Mutating a minibinder against a bacterial AbiEii/AbiGii family protein

A tyrosine sits on one helix of the target, just ahead of a stretch rich in glutamate. The target is a bacterial nucleotidyl transferase AbiEii/AbiGii toxin family protein, possibly a single domain of it, and its partner is an 88-residue minibinder. All structures and binding effects here are computed, and nothing has been measured.

Target sequence: MKNSIVIKIPFGFKGELYEPKSRIDLDLWMRREQGDFDKLIRQVAYENGIGSYSYELEVMESSEAFYESPTGLAKPFWNEEAEHFDFEGFMQHWQEMQAQAVLKDIHQAIFGEPLDVDSATYQAMLKAYWAGQKARTTNNLL

Starting binder: DEERVRRHLRNMSPSEHEFYLERRLRALERRARVIADHGPVDEAFGREVELLRRLYFGEGGFADKLSPDFRREALRRIERLLRFARSQ

The predicted pose of the binder on its target:
């Protein structure tokens, strides 16, 4: 689990206190669930014994979430004092890192040298990569 | 703890506030339907809606982070949820 964060969702229901808590594999979540936050909450509920159609889940879904212990690429997007995690910023950065890894491999294979991510070449390759992804998504219903 | 939540919200951008508030309102609206259909009063529901109202529309709240149209609609939704809660 390279990129991860812990989510906690404290709530009360019928006089009982709950604190479902899970470490989220952010790489798996991005790849499998396409960053769908509702599915993330349901996974946390499942891992903490909260039923899929329970009243507890309805309360949990309307409760505040708090974040701690980021790893890898998640670290810059976590505000420790606020217990806040910038999911939008993380998702954008994660997607660029995936593209960057592909482009680094391509550049090494063609030119035999490392890709400079601060270069105009990198920016051009990145734009071409996104244009290609956009075209495939449109044509293949991804 | 309300102050813990306020610290959390203080660090959000305007777009993050609108995403957060939309999600919270949708979840509370689903919960209101369940209460209406299946009957058990949940005193926490009303308190949670009132907290959300205070966080955004109370003194020192975050309403100014919301676009005017979103703000107006969000307030209408919160007021509807509070009326529902008081009728229970």
């Amino acid at each position: 689990m390279k990129n991860s964060i812990v989510i906690k969702i404290p709530f009360g229901f019928k006089g009982e206190l709950y604190e479902p808590k899970s470490r989220i594999d952010l790489d798996l979540w991005m790849r499998r669930e396409q960053g769908d936050f509702d599915k993330l909450i349901r996974q946390v509920a499942y891992e903490n014994g909260i039923g899929s159609y329970s009243y507890e889940l309805e309360v949990m879904e309307s409760s505040e979430a708090f974040y701690e212990s980021p790893t890898g690429l998640a670290k810059p997007f976590w505000n420790e004092e606020a217990e806040h995690f910038d999911f939008e910023g993380f998702m954008q950065h994660w997607q660029e890192m995936q593209a960057q890894a592909v482009l680094k491999d391509i550049h090494q294979a063609i030119f035999g040298e490392p890709l400079d991510v601060d270069s105009a070449t990198y920016q051009a390759m990145l734009k071409a990569y996104w244009a290609g992804q956009k075209a495939r998504t449109t044509n293949n219903l991804l | 703890d309300e102050e813990r939540v306020r610290r959390h919200l203080r660090n959000m951008s305007p777009s993050e506030h609108e995403f957060y508030l939309e999600r919270r309102l949708r979840a509370l609206e689903r919960r209101a339907r369940v209460i209406a259909d299946h009957g058990p009063v949940d005193e926490a529901f009303g308190r949670e809606v009132e907290l959300l109202r205070r966080l955004y529309f109370g003194e020192g709240g975050f309403a100014d982070k919301l676009s005017p149209d979103f703000r107006r609609e969000a307030l209408r939704r919160i007021e509807r949820l509070l009326r529902f809660a008081r009728s229970q």

Each design is made from the best so far, called the reference, and compared with it. Residues belong to the binder unless marked as the target's.

What happens when Arg4 to Glu and Arg7 to Val remove positive charge from the first helix? The starting binder has no reliable placement on the target, so neither arginine has known contacts.

Prediction: The design is a poorer predicted binder. Its placement is also uncertain, leaving no contacts to explain why.

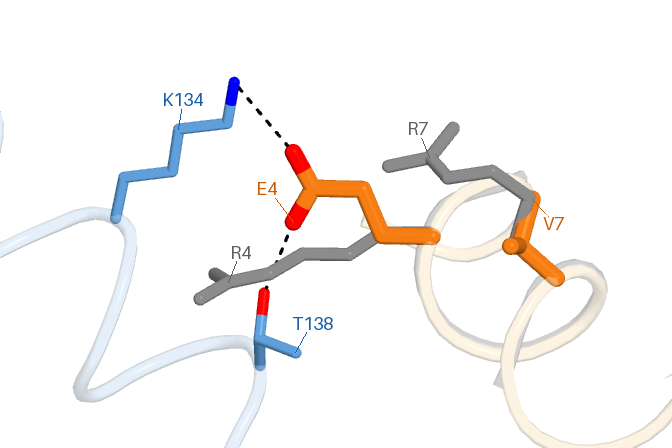
Arg4 to Glu and Arg7 to Val near target Lys134 and Thr138, with the old binder overlaid on the new pose, old side chains gray, new ones orange and target residues blue. Dashes in these pictures mark polar contacts in a single prediction; the text counts only contacts that most of the models share.

How does the starting binder respond to Glu16 to Lys and Arg30 to Lys, both in the second helix and without assigned partners?

Prediction: The pair is computed to be unfavorable. One mutation reverses a charge and the other preserves one, but the binding mode remains unresolved.

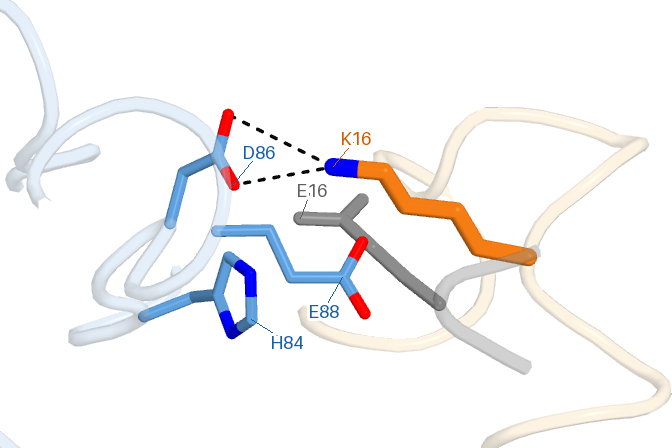
Glu16 to Lys, with target His84, Asp86 and Glu88.

What follows from Arg7 to His and Glu16 to His, which replace a charged residue of unknown contacts in each of these helices?

Prediction: This is a poorer predicted binder than the start, with no dependable pose to interpret.

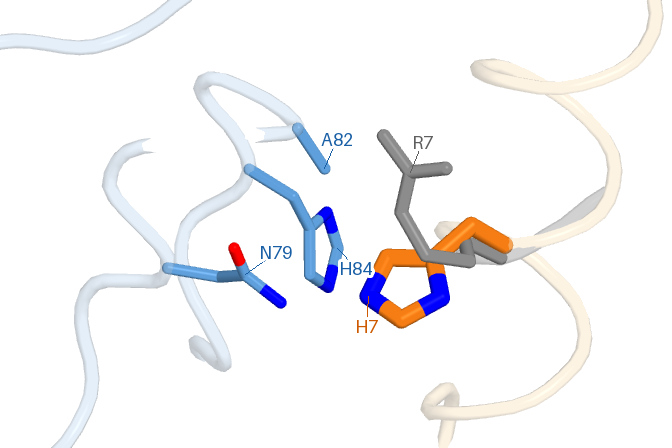
Arg7 to His near target Asn79, Ala82 and His84, with the old binder overlaid on the new pose.

What about His8 to Lys in the first helix with Glu16 to Thr in the second, again with no established contacts beforehand?

Prediction: The modelled interface improves greatly, and this design becomes the reference. Lys8 forms a salt bridge with target Glu64, hydrogen bonds to the backbone of target Ala65 and lies against target Phe66 and His84. Thr16 only grazes target His84 and Glu88. Lysine's long, charged side chain plausibly anchors the helix, although removing an acid near target Glu88 may also help.

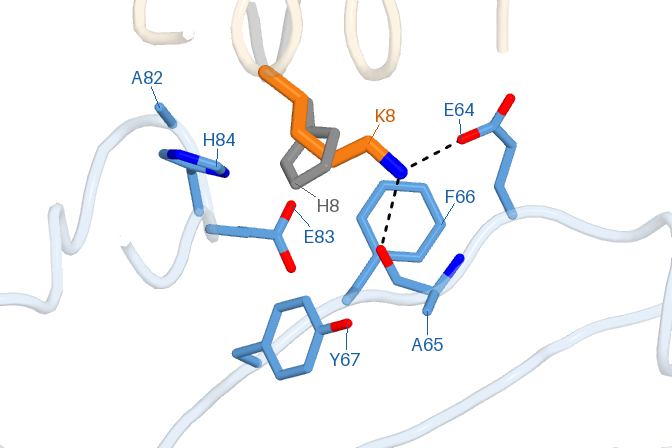
His8 to Lys, with target Glu64, Ala65, Phe66 and His84.

Lys8 now pairs with target Glu64 and reaches the backbone of target Ala65. What does Lys8 to Glu do alone?

Prediction: The modelled interface deteriorates sharply, and the binder can no longer be placed reliably. Glutamate probably repels target Glu64, and it cannot donate lysine's hydrogen bond.

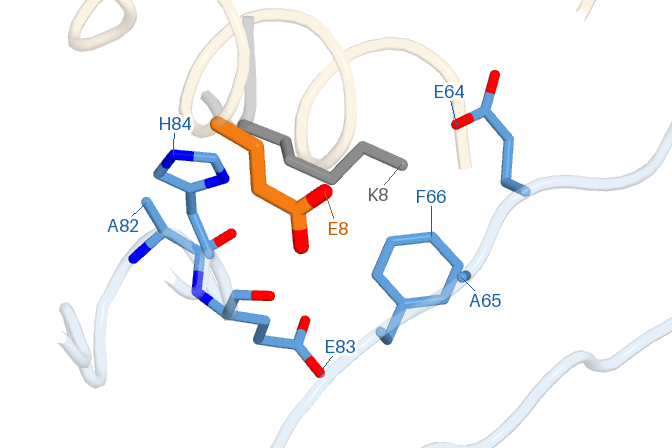
Lys8 to Glu overlaid on the reference pose, with target Glu64, Ala65 and His84.

Val5, in the first helix, rests against target Glu64, while Thr16 skims target His84 and Glu88. How do Val5 to Tyr and Thr16 to Asp fare?

Prediction: They are computed to be strongly unfavorable, and the pose becomes uncertain. Tyrosine may be too bulky, or aspartate may bring repulsion from target Glu88.

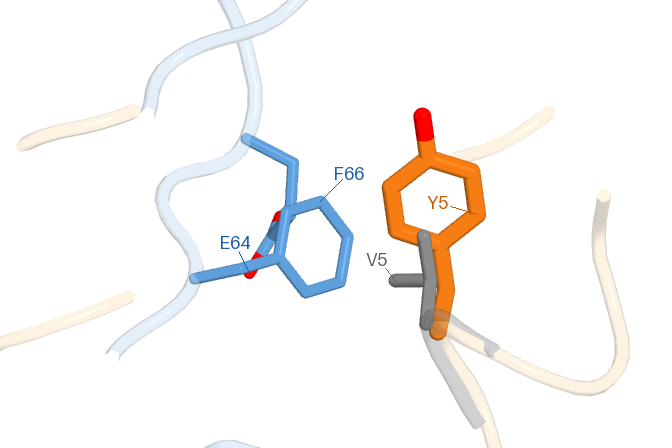
Val5 to Tyr, with target Glu64 and Phe66.

On the second helix, Phe19 brushes target Phe37 and Leu28 leans on target Ser62. What comes of Phe19 to Gln with Leu28 to Val?

Prediction: The modelled interface deteriorates. Gln19 meets target Glu88, but Val28 hardly reaches target Ser62. Although Lys8 gains contacts, Ser15 loses its hydrogen bond to target Glu88 and Arg30 its salt bridge to target Glu58, suggesting a less well seated second helix.

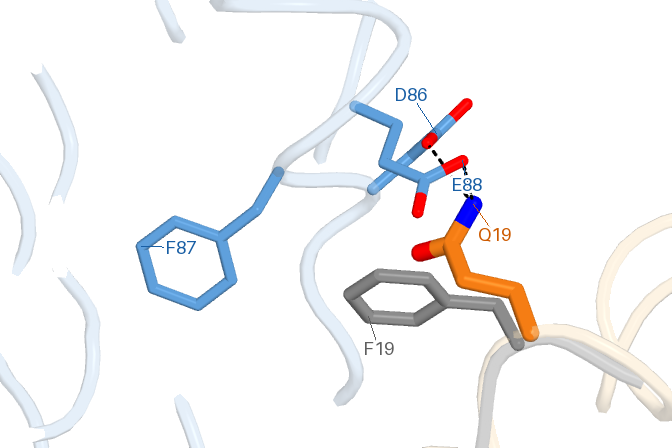
Phe19 to Gln near target Asp86, Phe87 and Glu88, with the old binder overlaid on the new pose.

In the same helix, Arg24 bonds to the target's Glu64 and Ser62 backbone, while Arg31 touches target Tyr55 and Val59 and hydrogen bonds to target Ser62. What is the effect of Arg24 to Met with Arg31 to Leu?

Prediction: The result is a far poorer predicted binder with no trustworthy pose. These nonpolar side chains cannot replace arginine's salt bridge and hydrogen bonds, a likely cause, though the two losses cannot be separated here.

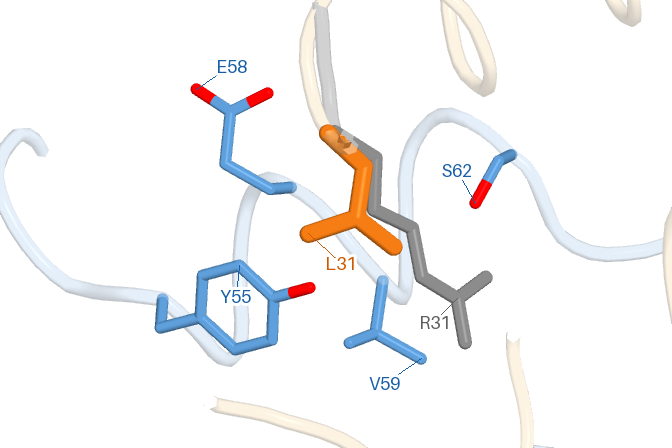
Arg31 to Leu overlaid on the reference pose, with target Tyr55, Glu58, Val59 and Ser62.

Val5 contacts target Glu64, and Met12, in the loop after the first helix, contacts target His84. What do Val5 to Tyr and Met12 to Glu produce?

Prediction: The combination is computed to be highly unfavorable and leaves the placement unresolved. Both designs with Tyr5 behave this way, which points to crowding, but another acid facing this acidic surface could also be responsible.

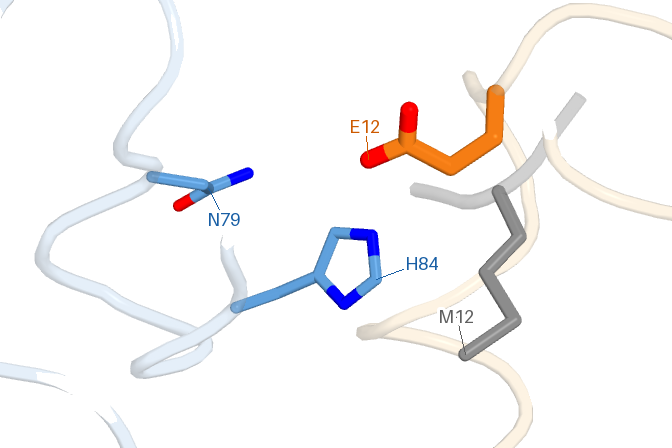
Met12 to Glu, with target Asn79 and His84.

Arg4 lies on target Phe66 and pairs with target Glu83, though it is near the target's own positive Lys8. Ser15, in the second helix, hydrogen bonds to target Glu88. How do Arg4 to Leu and Ser15 to Arg compare?

Prediction: The modelled interface deteriorates markedly. Leu4 still touches target Phe66, and Arg15 forms a salt bridge with target Glu88. That gain apparently cannot offset the lost bridge to target Glu83 and lost packing elsewhere, including binder Lys8 against target Phe66.

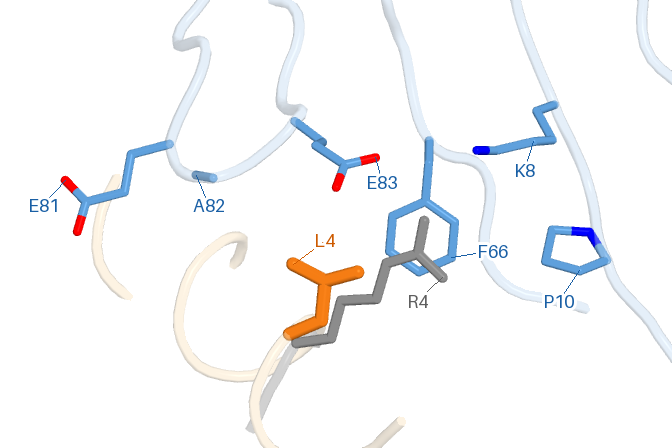
Arg4 to Leu, with target Lys8, Phe66 and Glu83.

Pro40, in the loop after the second helix, sits against target Tyr55. What does Pro40 to Leu change?

Prediction: It gives a better predicted binder and is carried forward. Leu40 keeps the contact, while Arg31 gains a hydrogen bond to target Tyr55 and Ile35 now meets it too. The longer side chain, or a loop freed from proline's constraint, may let the binder fit more closely around the ring.

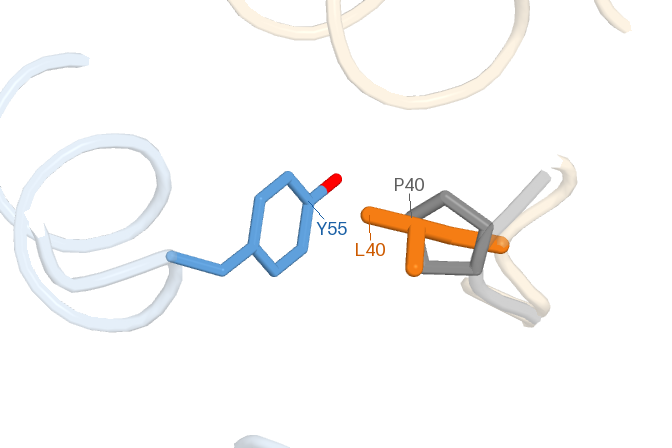
Pro40 to Leu, with target Tyr55.

In the second helix, Arg23 touches target Phe37 and pairs with target Asp38, and Ala27 nestles against target Glu61 and Ser62. What results from Arg23 to Glu with Ala27 to Lys?

Prediction: This pair is computed to be very unfavorable. Lys27 takes over the salt bridge to target Asp38, but Glu23 places a negative charge beside that same acid. Repulsion is a likely cost, and the first helix also sheds some packing.

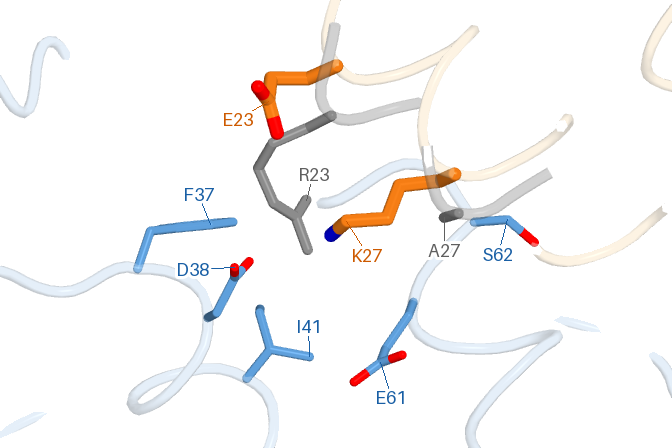
Ala27 to Lys and Arg23 to Glu, with target Phe37, Asp38, Glu61 and Ser62.

Arg4 engages target Phe66 and Glu83, and the loop residue Asp42 hydrogen bonds to target Tyr55. What if Arg4 to Leu accompanies Asp42 to Glu?

Prediction: The design is a much poorer predicted binder. Glu42 preserves aspartate's contacts, whereas Leu4 touches target Phe66 and Ala82 without a salt bridge, and contacts along the first helix rearrange. Both Leu4 designs lose the bridge to target Glu83, making it a plausible cause, though neither isolates it.

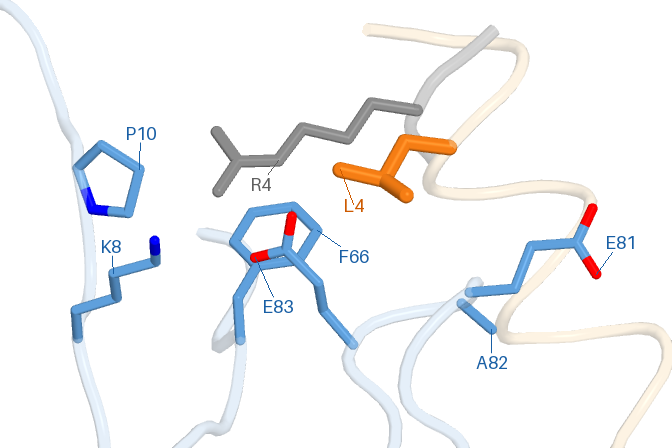
Arg4 to Leu, with target Phe66, Ala82 and Glu83.

With Lys8 bridging to target Glu64 and Asp42 bonded to target Tyr55, how does Lys8 to Glu behave alongside Asp42 to Glu?

Prediction: The modelled interface deteriorates severely, and no reliable pose remains. The charge reversal does this alone, so it is probably sufficient here.

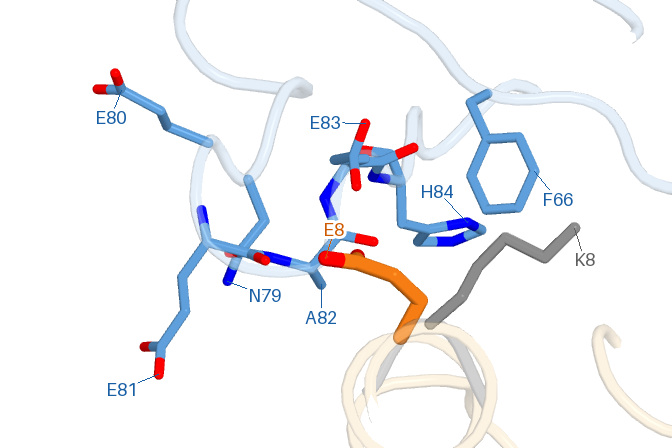
Lys8 to Glu overlaid on the reference pose, with target Phe66, Glu83 and His84.

Leu40 rests on target Tyr55. What happens with Leu40 to Ala?

Prediction: The mutation is computed to be unfavorable. Ala40 still touches the tyrosine, but Arg31 loses its hydrogen bond to it. That bond is also absent with proline, suggesting that leucine's size matters more than simply removing proline.

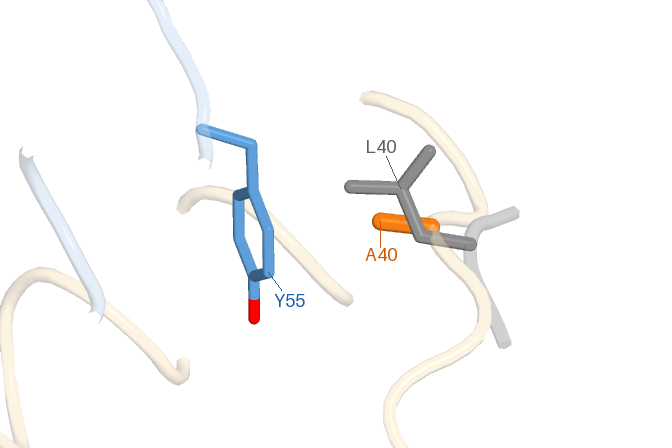
Leu40 to Ala, with target Tyr55.

In the first helix, Lys8 pairs with target Glu64, and Asn11 contacts target Asn79, Ala82 and His84. Where do Lys8 to His and Asn11 to Thr lead?

Prediction: They yield a far poorer predicted binder, of uncertain placement like the start. Histidine is shorter and mostly neutral, so it probably cannot sustain the salt bridge. Threonine's share is unknown.

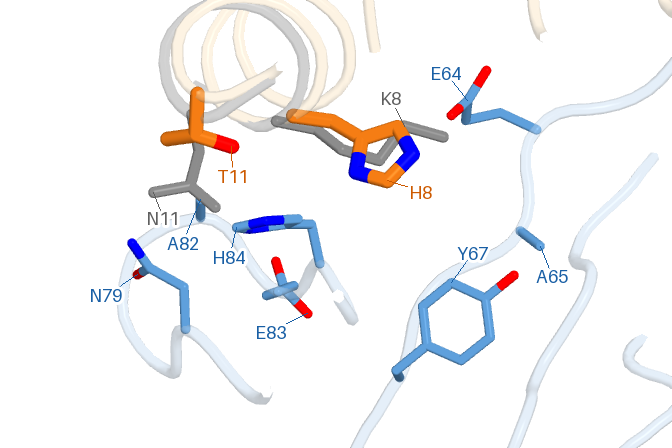
Lys8 to His and Asn11 to Thr, with target Glu64, Ala65, Asn79 and His84.

Arg24 lies against target Ser62, bonds to its backbone and pairs with target Glu64. What does Arg24 to Ser do by itself?

Prediction: The modelled interface deteriorates greatly, and the pose is no longer dependable. Serine presumably lacks both the reach and the charge for this role, and the earlier methionine likewise lacks the charge.

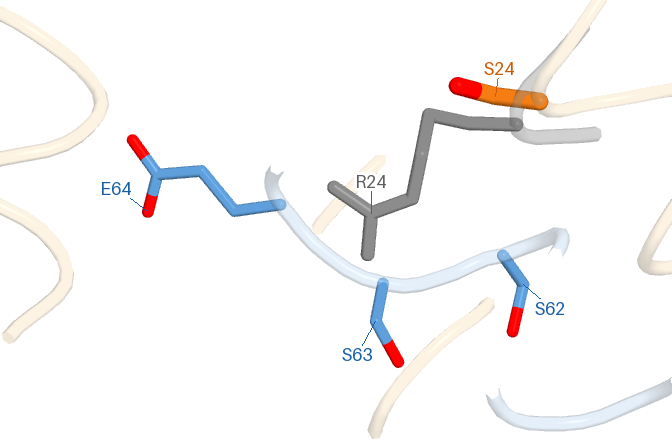
Arg24 to Ser, with target Ser62, Ser63 and Glu64.

Along the second helix, Leu28 meets target Ser62, and Val34 meets target Tyr55 and Glu58. How do Leu28 to Gln and Val34 to Arg perform?

Prediction: Together they are computed to be strongly unfavorable, despite a new salt bridge from Arg34 to target Glu58. Gln28 scarcely contacts target Ser62, and Arg31, Ile35 and Asp42 each lose an interaction with target Tyr55. The larger arginine may disturb the cluster around that ring.

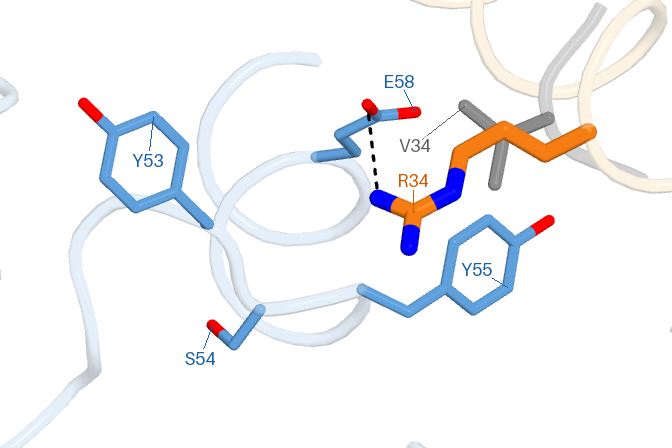
Val34 to Arg, with target Tyr55 and Glu58.

Asn11 touches target Asn79, Ala82 and His84, and Leu28 touches target Ser62. What is the outcome of Asn11 to Ala with Leu28 to Phe?

Prediction: The modelled interface improves, and both mutations are kept. Ala11 touches only target His84, and Phe28 stays on target Ser62, so the contacts do not readily explain the gain. Alanine may stabilize the helix, or phenylalanine may cover more surface.

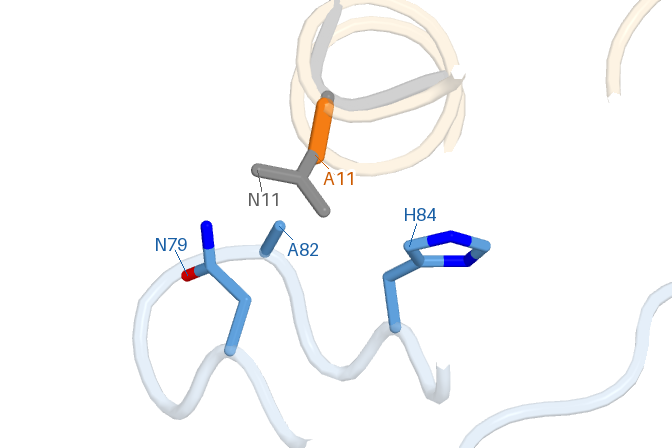
Asn11 to Ala, with target Asn79, Ala82 and His84.

This design ranks highest in the series and is a far better predicted binder than the start, with a confidently modelled interface. It carries His8 to Lys, Asn11 to Ala, Glu16 to Thr, Leu28 to Phe and Pro40 to Leu.

Final binder: DEERVRRKLRAMSPSTHEFYLERRLRAFERRARVIADHGLVDEAFGREVELLRRLYFGEGGFADKLSPDFRREALRRIERLLRFARSQ

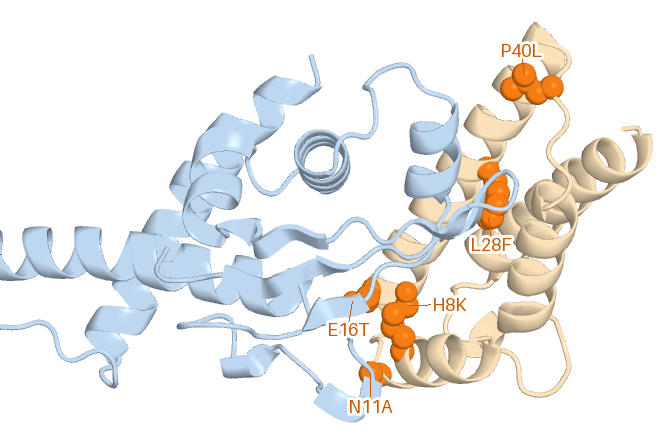
The final complex, with the target pale blue, the binder pale orange and side chains that differ from the start as orange spheres.

Against this acidic site, the predictions favor long, positive side chains in particular places. The clearest are Lys8 and Arg24, each tested alone, which both pair with target Glu64 and bond to the nearby target backbone. Paired mutations also support keeping Arg4 by target Glu83, Arg23 by target Phe37 and Arg31 by target Tyr55 and Ser62.

Around target Tyr55, the predictions favor nonpolar packing from Val34, Ile35 and Leu40, with leucine preferred to proline or alanine and Asp42 adding a hydrogen bond. More tentatively, they favor compact residues at positions 5 and 11, threonine at 16 and a large hydrophobic residue at 28. They argue against an acid at position 8 and, less directly, at 12, 16 and 23. Extra positive charge is no guarantee, since the designs that add salt bridges at 15, 27 or 34 lose established contacts and are all much poorer predicted binders.